Our starting design is an 88-residue minibinder that lays its second strand alongside a strand of the target, small nuclear ribonucleoprotein G from Euteleostomi.

The target sequence: MSNLKRPNKRHFSHHLLKLNGGRQVQGVLRGFDPFMNLVMDDCLEMASGGIQNTIGMVVIRGNSIIMLEALERV

The starting binder: PLRMRKVDPEEIDVDKLKMAVTYEYEEGGKEYWAMLLISDNKVYLYDSKDGELYEVDVTEEQLEELREAMKEGAEEAFELFFELQEEN

Modelled complex:
Amino acid sequence: MSNLKRPNKRHFSHHLLKLNGGRQVQGVLRGFDPFMNLVMDDCLEMASGGIQNTIGMVVIRGNSIIMLEALERV
Amino acid sequence: PLRMRKVDPEEIDVDKLKMAVTYEYEEGGKEYWAMLLISDNKVYLYDSKDGELYEVDVTEEQLEELREAMKEGAEEAFELFFELQEEN
């Protein structure tokens, strides 16, 4: 009996990061390095007024993070 | 005192990571920072003083209290965490 799995059509989990200096980044968290830096992918920088700047893949120092939370849209 | 065990950062399930907050502190004239994280209903603590990540053994009630405190911010979350650590 075969167990056919449908492809997952939902996008990866996204996280919102509030950083020092009032900056915000949204993207896909890939992991932490041994110094607790965060590796983020598909990132957008959220500017005031709703303007988004695409910044791609970044490494974020853990101590620059005020808050991280999961985005619950999926 | 809360029981803790040293873990590697790879043990954090990033797909189930719900929240994290950081707290900066000073000791002996030197600056340090710490991070509390909740992933997969587990609590993790990183402390830059020793450079180690720990899984913190908490009850379900303590987990919910920490979750609510983290929604308020790092100050409330770490204040609660220190209170839990100081139980006699």

Binder Lys18 and Ala20 form backbone hydrogen bonds with target Ala70 and Leu68, while binder Thr22 hydrogen-bonds to the backbone of target Ile65. Nearby, binder Ile12, Val14, Leu17 and Leu37 gather around target Phe32, and binder Pro9, Leu37, Tyr46 and Leu53 touch target Met36.

All structures and outcomes here come from computation, not experiment. Each mutant is built from and compared with the parent, the best design so far.

## Positions 17 and 19

Changing Leu17 to Met and Met19 to Ala seems to hurt predicted binding badly. In the parent, loop residue Leu17 rests against target Phe32 and Leu68, while Met19 only grazes Leu68. The mutant cannot be placed reliably, and either replacement could be responsible.

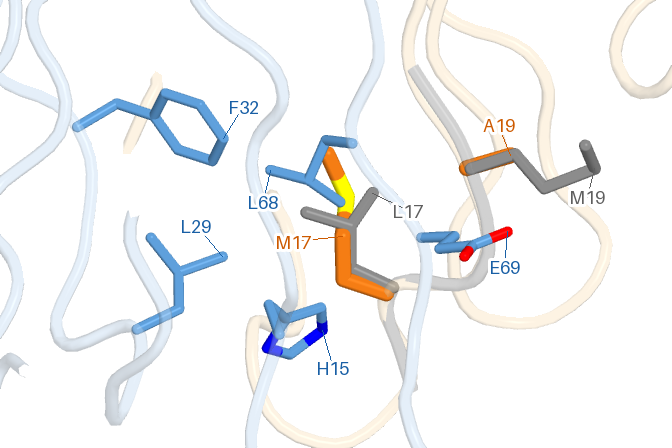
Leu17 to Met and Met19 to Ala near target Phe32 and Leu68, with old side chains gray, new ones orange and target residues blue. The close-ups each come from a single predicted structure, whose polar contacts are dashed; only those that persist from model to model count as bonds in the text.

## Position 20

My guess from the modelling is that Ala20 to Gly leaves binding about unchanged. The hydrogen bond to target Leu68 survives, since it needs only backbone. We keep Ala.

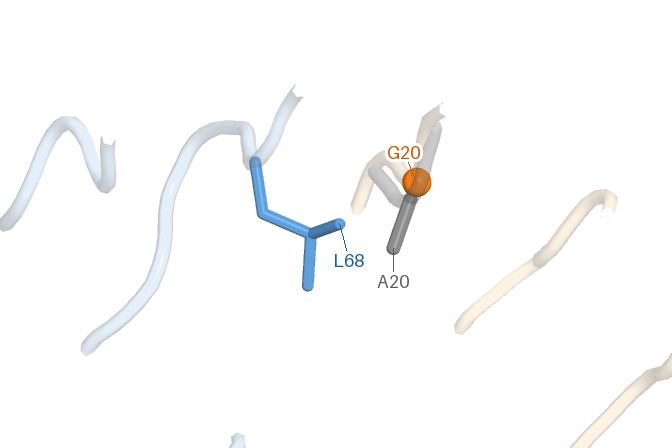
Ala20 to Gly beside target Leu68.

## Position 37

With Leu37 to Trp, the binder is expected to underperform the parent. Leu37, on the third strand, touches target Phe32 and Met36. No dependable pose emerges with Trp, whose large ring may not fit there.

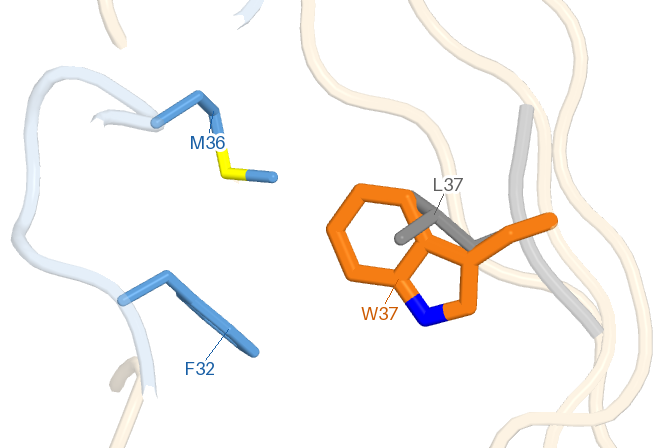
Leu37 to Trp near target Phe32 and Met36.

## Positions 21 and 22

Benchmarked against the parent, the mutant with Val21 to Gly and Thr22 to Ile ranks far lower for predicted binding. Its placement is uncertain. Gly removes the side chain touching target Met67, and Ile lacks the hydroxyl Thr can offer target Ile65's backbone; either could matter.

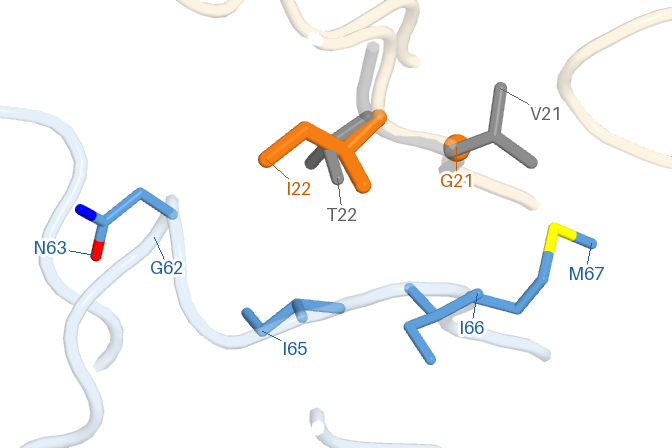
Val21 to Gly and Thr22 to Ile near target Ile65, Ile66 and Met67.

## Position 20 again

Ala20 to Arg confers greatly diminished binding in the prediction. No convincing complex forms. Since Gly is tolerated, I infer that the strand pairing at target Leu68 leaves little room for a long, charged side chain.

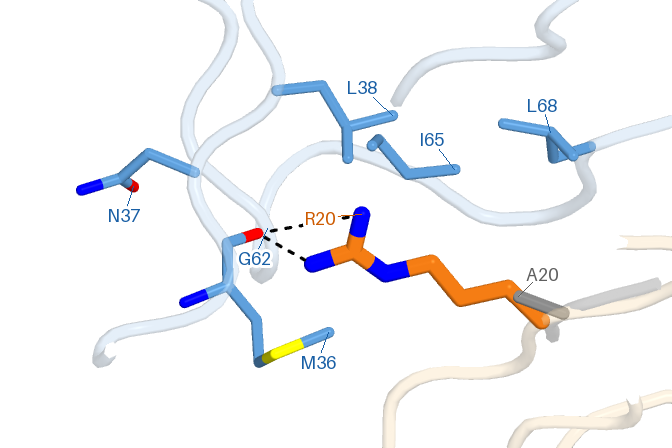
Ala20 to Arg near target Met36, Leu38, Ile65 and Leu68.

## Position 37 again

For Leu37 to Phe, predicted binding is lower. As with Trp, the pose is unreliable. The space beside target Phe32 and Met36 apparently suits a branched aliphatic side chain better than a rigid ring.

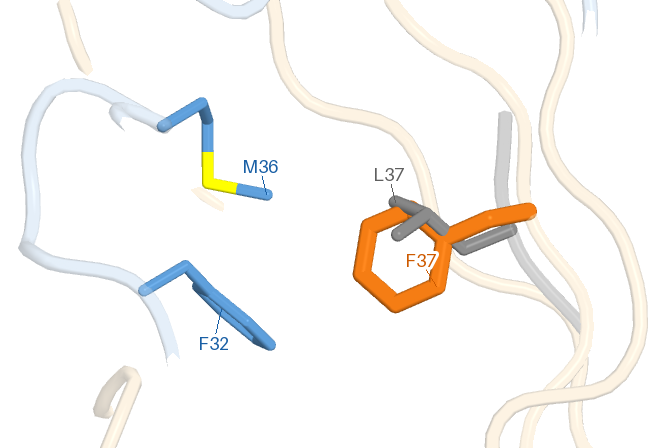
Leu37 to Phe near target Phe32 and Met36.

## Positions 18 and 19

Changing Lys18 to Ile and Met19 to Ile seems to help predicted binding. Ile18 keeps the backbone bond to target Ala70 and adds packing against target Phe12. Ile19 trades a glancing contact with target Leu68 for packing on Glu69, and binder Asp15 gains a backbone bond to target Phe12.

Ile favors strands and suits an aromatic neighbor, which may explain the pair's advantage. Both replacements enter the parent.

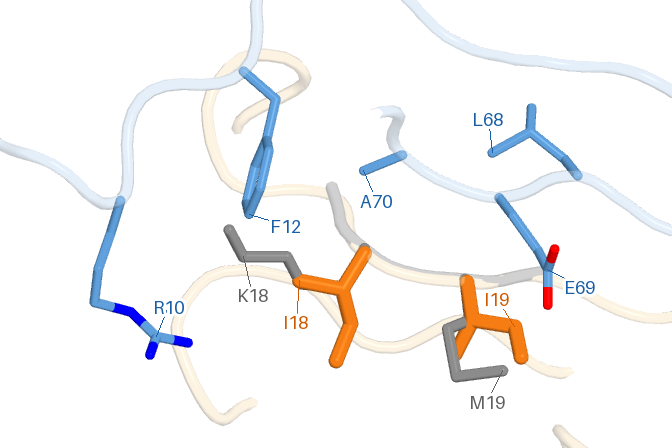
Lys18 to Ile and Met19 to Ile near target Phe12, Glu69 and Ala70.

## Positions 14 and 22

My reading of the prediction is that Val14 to Ile with Thr22 to Ile greatly weakens binding. Val14 normally nestles against target Leu29, Arg30 and Phe32, but this mutant has no trustworthy pose. Ile22 recurs in a large loss, making it a suspect, though it is never tested alone.

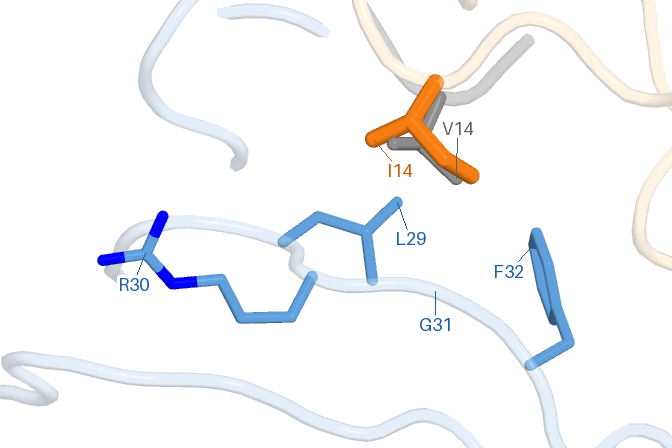
Val14 to Ile near target Leu29, Arg30 and Phe32.

## Positions 9 and 15

With Pro9 to Lys and Asp15 to Ala, the binder should track the parent closely in predicted binding. Binder Lys9 gives up packing on target Phe32 and Asp33 but hydrogen-bonds to the backbone of Pro34, perhaps an even trade. Ala15 preserves Asp's contacts with target His11 and Phe12. Neither is adopted.

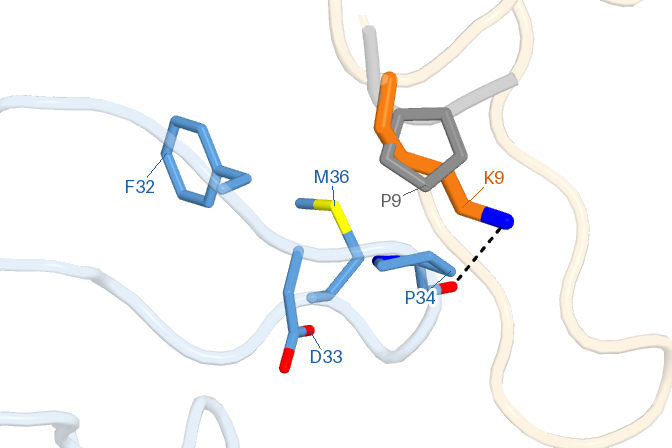
Pro9 to Lys near target Phe32, Pro34 and Met36.

## Positions 17 and 21

The mutant with Leu17 to Phe and Val21 to Thr ranks far below the parent for predicted binding. Phe17 reaches target Leu29 but loses Phe32 and the hydrogen bond to His15. Thr21 exchanges packing on target Met67 for a bond to Ile66's backbone. Binder Asp15 and Thr22 lose their backbone pairing, suggesting a wider disturbance.

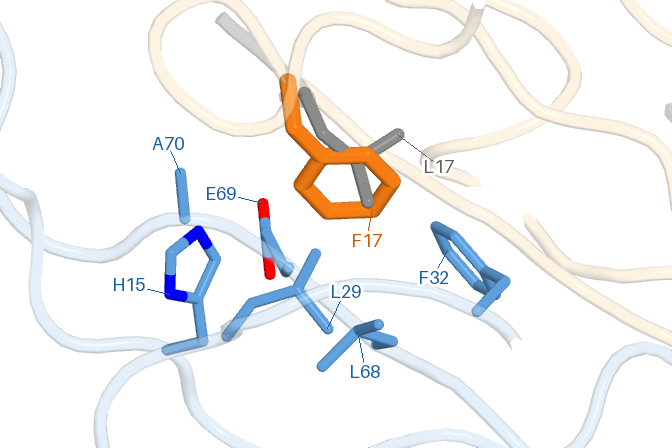
Leu17 to Phe near target His15, Leu29, Phe32 and Leu68.

## Positions 16 and 75

Together, Lys16 to Arg and Glu75 to Lys confer improved predicted binding. Position 16 only brushes target Arg10 and Phe12 before and after, and position 75, on the second helix, has no lasting target contact. The contacts do not explain the gain, but both replacements carry forward.

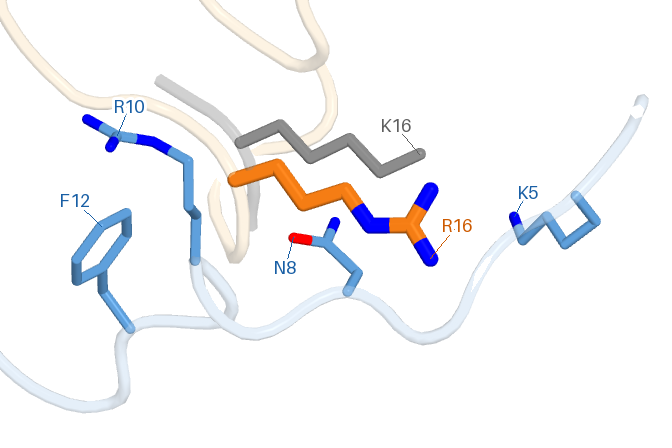
Lys16 to Arg near target Arg10 and Phe12.

## Positions 12 and 17

For Ile12 to Phe with Leu17 to Gln, predicted binding is much lower. Both original side chains touch target Phe32. Added bulk at one or polarity at the other could spoil that hydrophobic cluster, but the pose is too uncertain to tell.

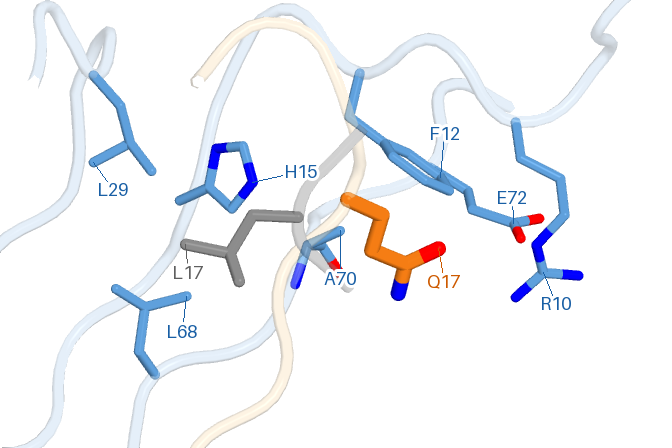
Leu17 to Gln, overlaid on the parent's pose, near target His15, Leu29 and Leu68.

## Positions 67 and 71

Changing Arg67 to Gln and Lys71 to His seems to do little to predicted binding. Both lie on the binder's first helix. Position 67 makes no steady contact, and position 71 only skims target Met67, plus Glu69 once it is His. The parent stays.

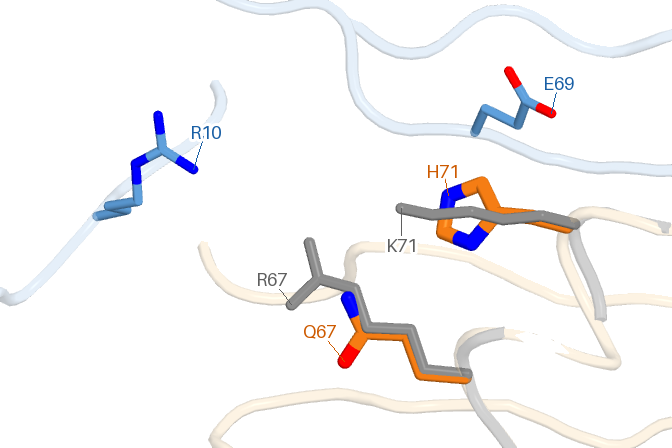
Arg67 to Gln and Lys71 to His with target Arg10 and Glu69.

## Positions 16 and 40

My guess from the model is that Arg16 to Met with Asp40 to Ile leaves binding about the same. These loop residues now pack on target His11 and Phe12 respectively, but binder Val21 and Leu37 lose contacts with target Met67 and Met36. Gains and losses may cancel, and we keep neither replacement.

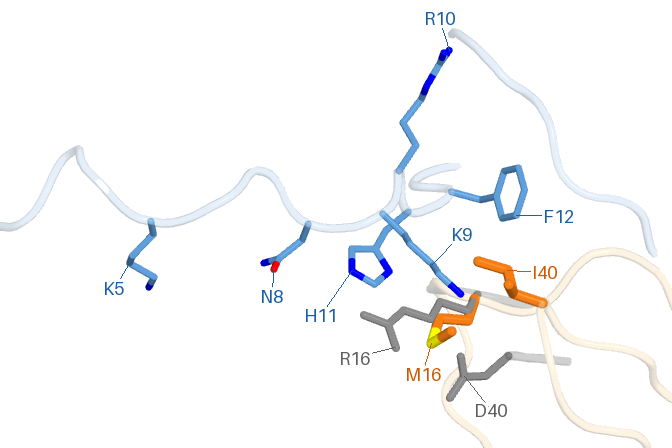
Arg16 to Met and Asp40 to Ile near target His11 and Phe12.

## Position 33

With Trp33 to Ile, the binder is predicted to fall behind the parent. This third-strand position still touches target Gly62 and Asn63, but binder Met35 loses Gly62 and binder Thr22 stops packing on target Ile65. Despite new contacts elsewhere, the broad ring probably covers this short helix better.

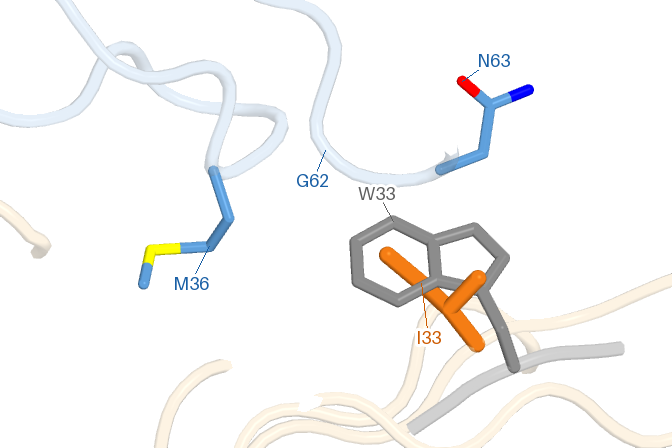
Trp33 to Ile near target Gly62 and Asn63.

## Positions 17 and 37

Against the parent, the mutant with Leu17 to Tyr and Leu37 to Lys ranks far lower for predicted binding. It finds no reliable placement. A bulky ring and a charge replace the leucines beside target Phe32, plausibly disrupting the hydrophobic packing.

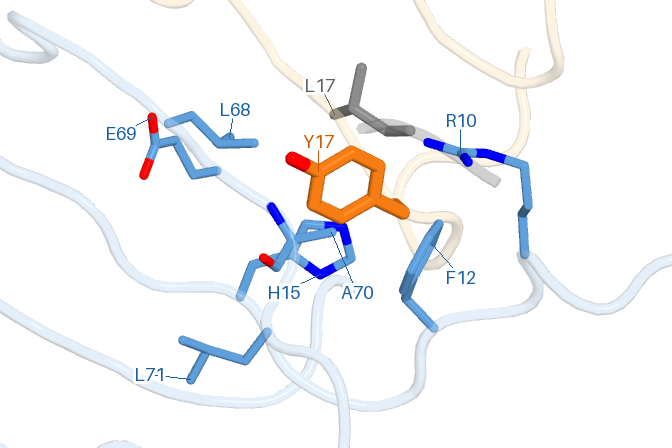
Leu17 to Tyr, overlaid on the parent's pose, near target Phe12, His15 and Leu68.

## Positions 16 and 53

Arg16 to Lys with Leu53 to Phe confers diminished predicted binding. Lys16 packs on target His11, and Phe53, on the fifth strand, spreads from target Met36 to Phe32 and Pro34. However, binder Pro9, Val14 and Leu17 lose contacts on that patch. The ring may crowd them, though undoing Arg16 could also contribute.

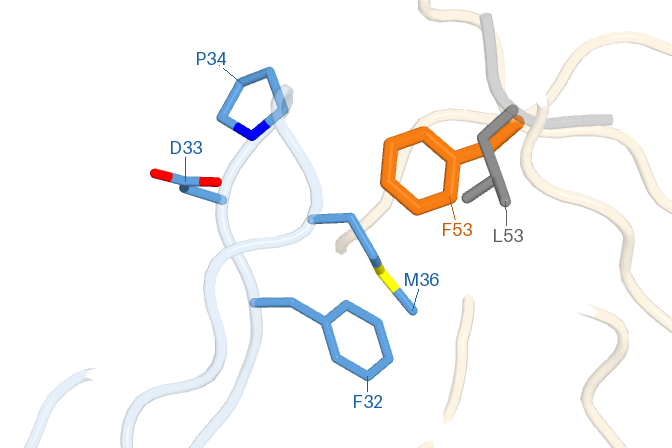
Leu53 to Phe near target Phe32, Pro34 and Met36.

## Position 22

For Thr22 to Lys, predicted binding is higher. The backbone pairing with target Ile66 remains, while the hydrogen bond to target Ile65 gives way to bonds with Asn20 and the backbone of Asn63. Lys also packs along target Asn63, Ile65 and Ile66, and binder Asp40 gains a salt bridge to target Lys9.

Lys seems to offer both a long hydrocarbon stem and a polar tip, the latter missing from Ile. We keep it.

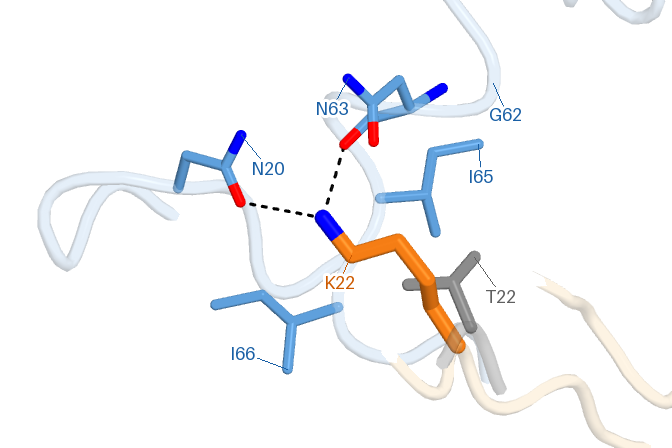
Thr22 to Lys near target Asn20, Asn63, Ile65 and Ile66.

## The resulting design

This mutant is the best overall, combining Lys16 to Arg, Lys18 to Ile, Met19 to Ile, Thr22 to Lys and Glu75 to Lys. Its modelled interface is confident, and its predicted binding far exceeds the start's.

The final sequence: PLRMRKVDPEEIDVDRLIIAVKYEYEEGGKEYWAMLLISDNKVYLYDSKDGELYEVDVTEEQLEELREAMKEGAKEAFELFFELQEEN

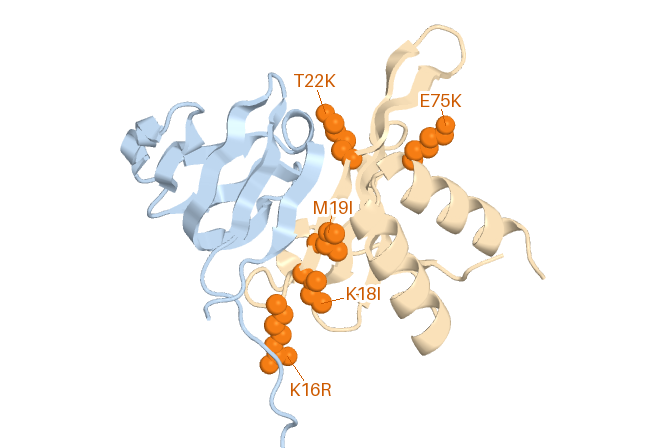
The final complex, target pale blue and binder pale orange, with side chains that differ from the start as orange spheres.

What does this target want? The predictions favor a binder strand whose positions 18, 20 and 22 pair with target Ala70, Leu68 and Ile66. They favor Ile at 18 and 19, tested only together, a small residue at 20, and Lys at 22, with Trp33 covering target Gly62 and Asn63. Arg16 and Lys75 help as a pair, for unclear reasons.

Around target Phe32, they favor keeping the aliphatic binder residues Ile12, Val14, Leu17 and Leu37. They argue against aromatic rings at 37, Arg at 20 and Ile at 33. Replacing Leu17, or placing Ile at 22 or Phe at 53, also looks risky, though that evidence comes only from paired replacements.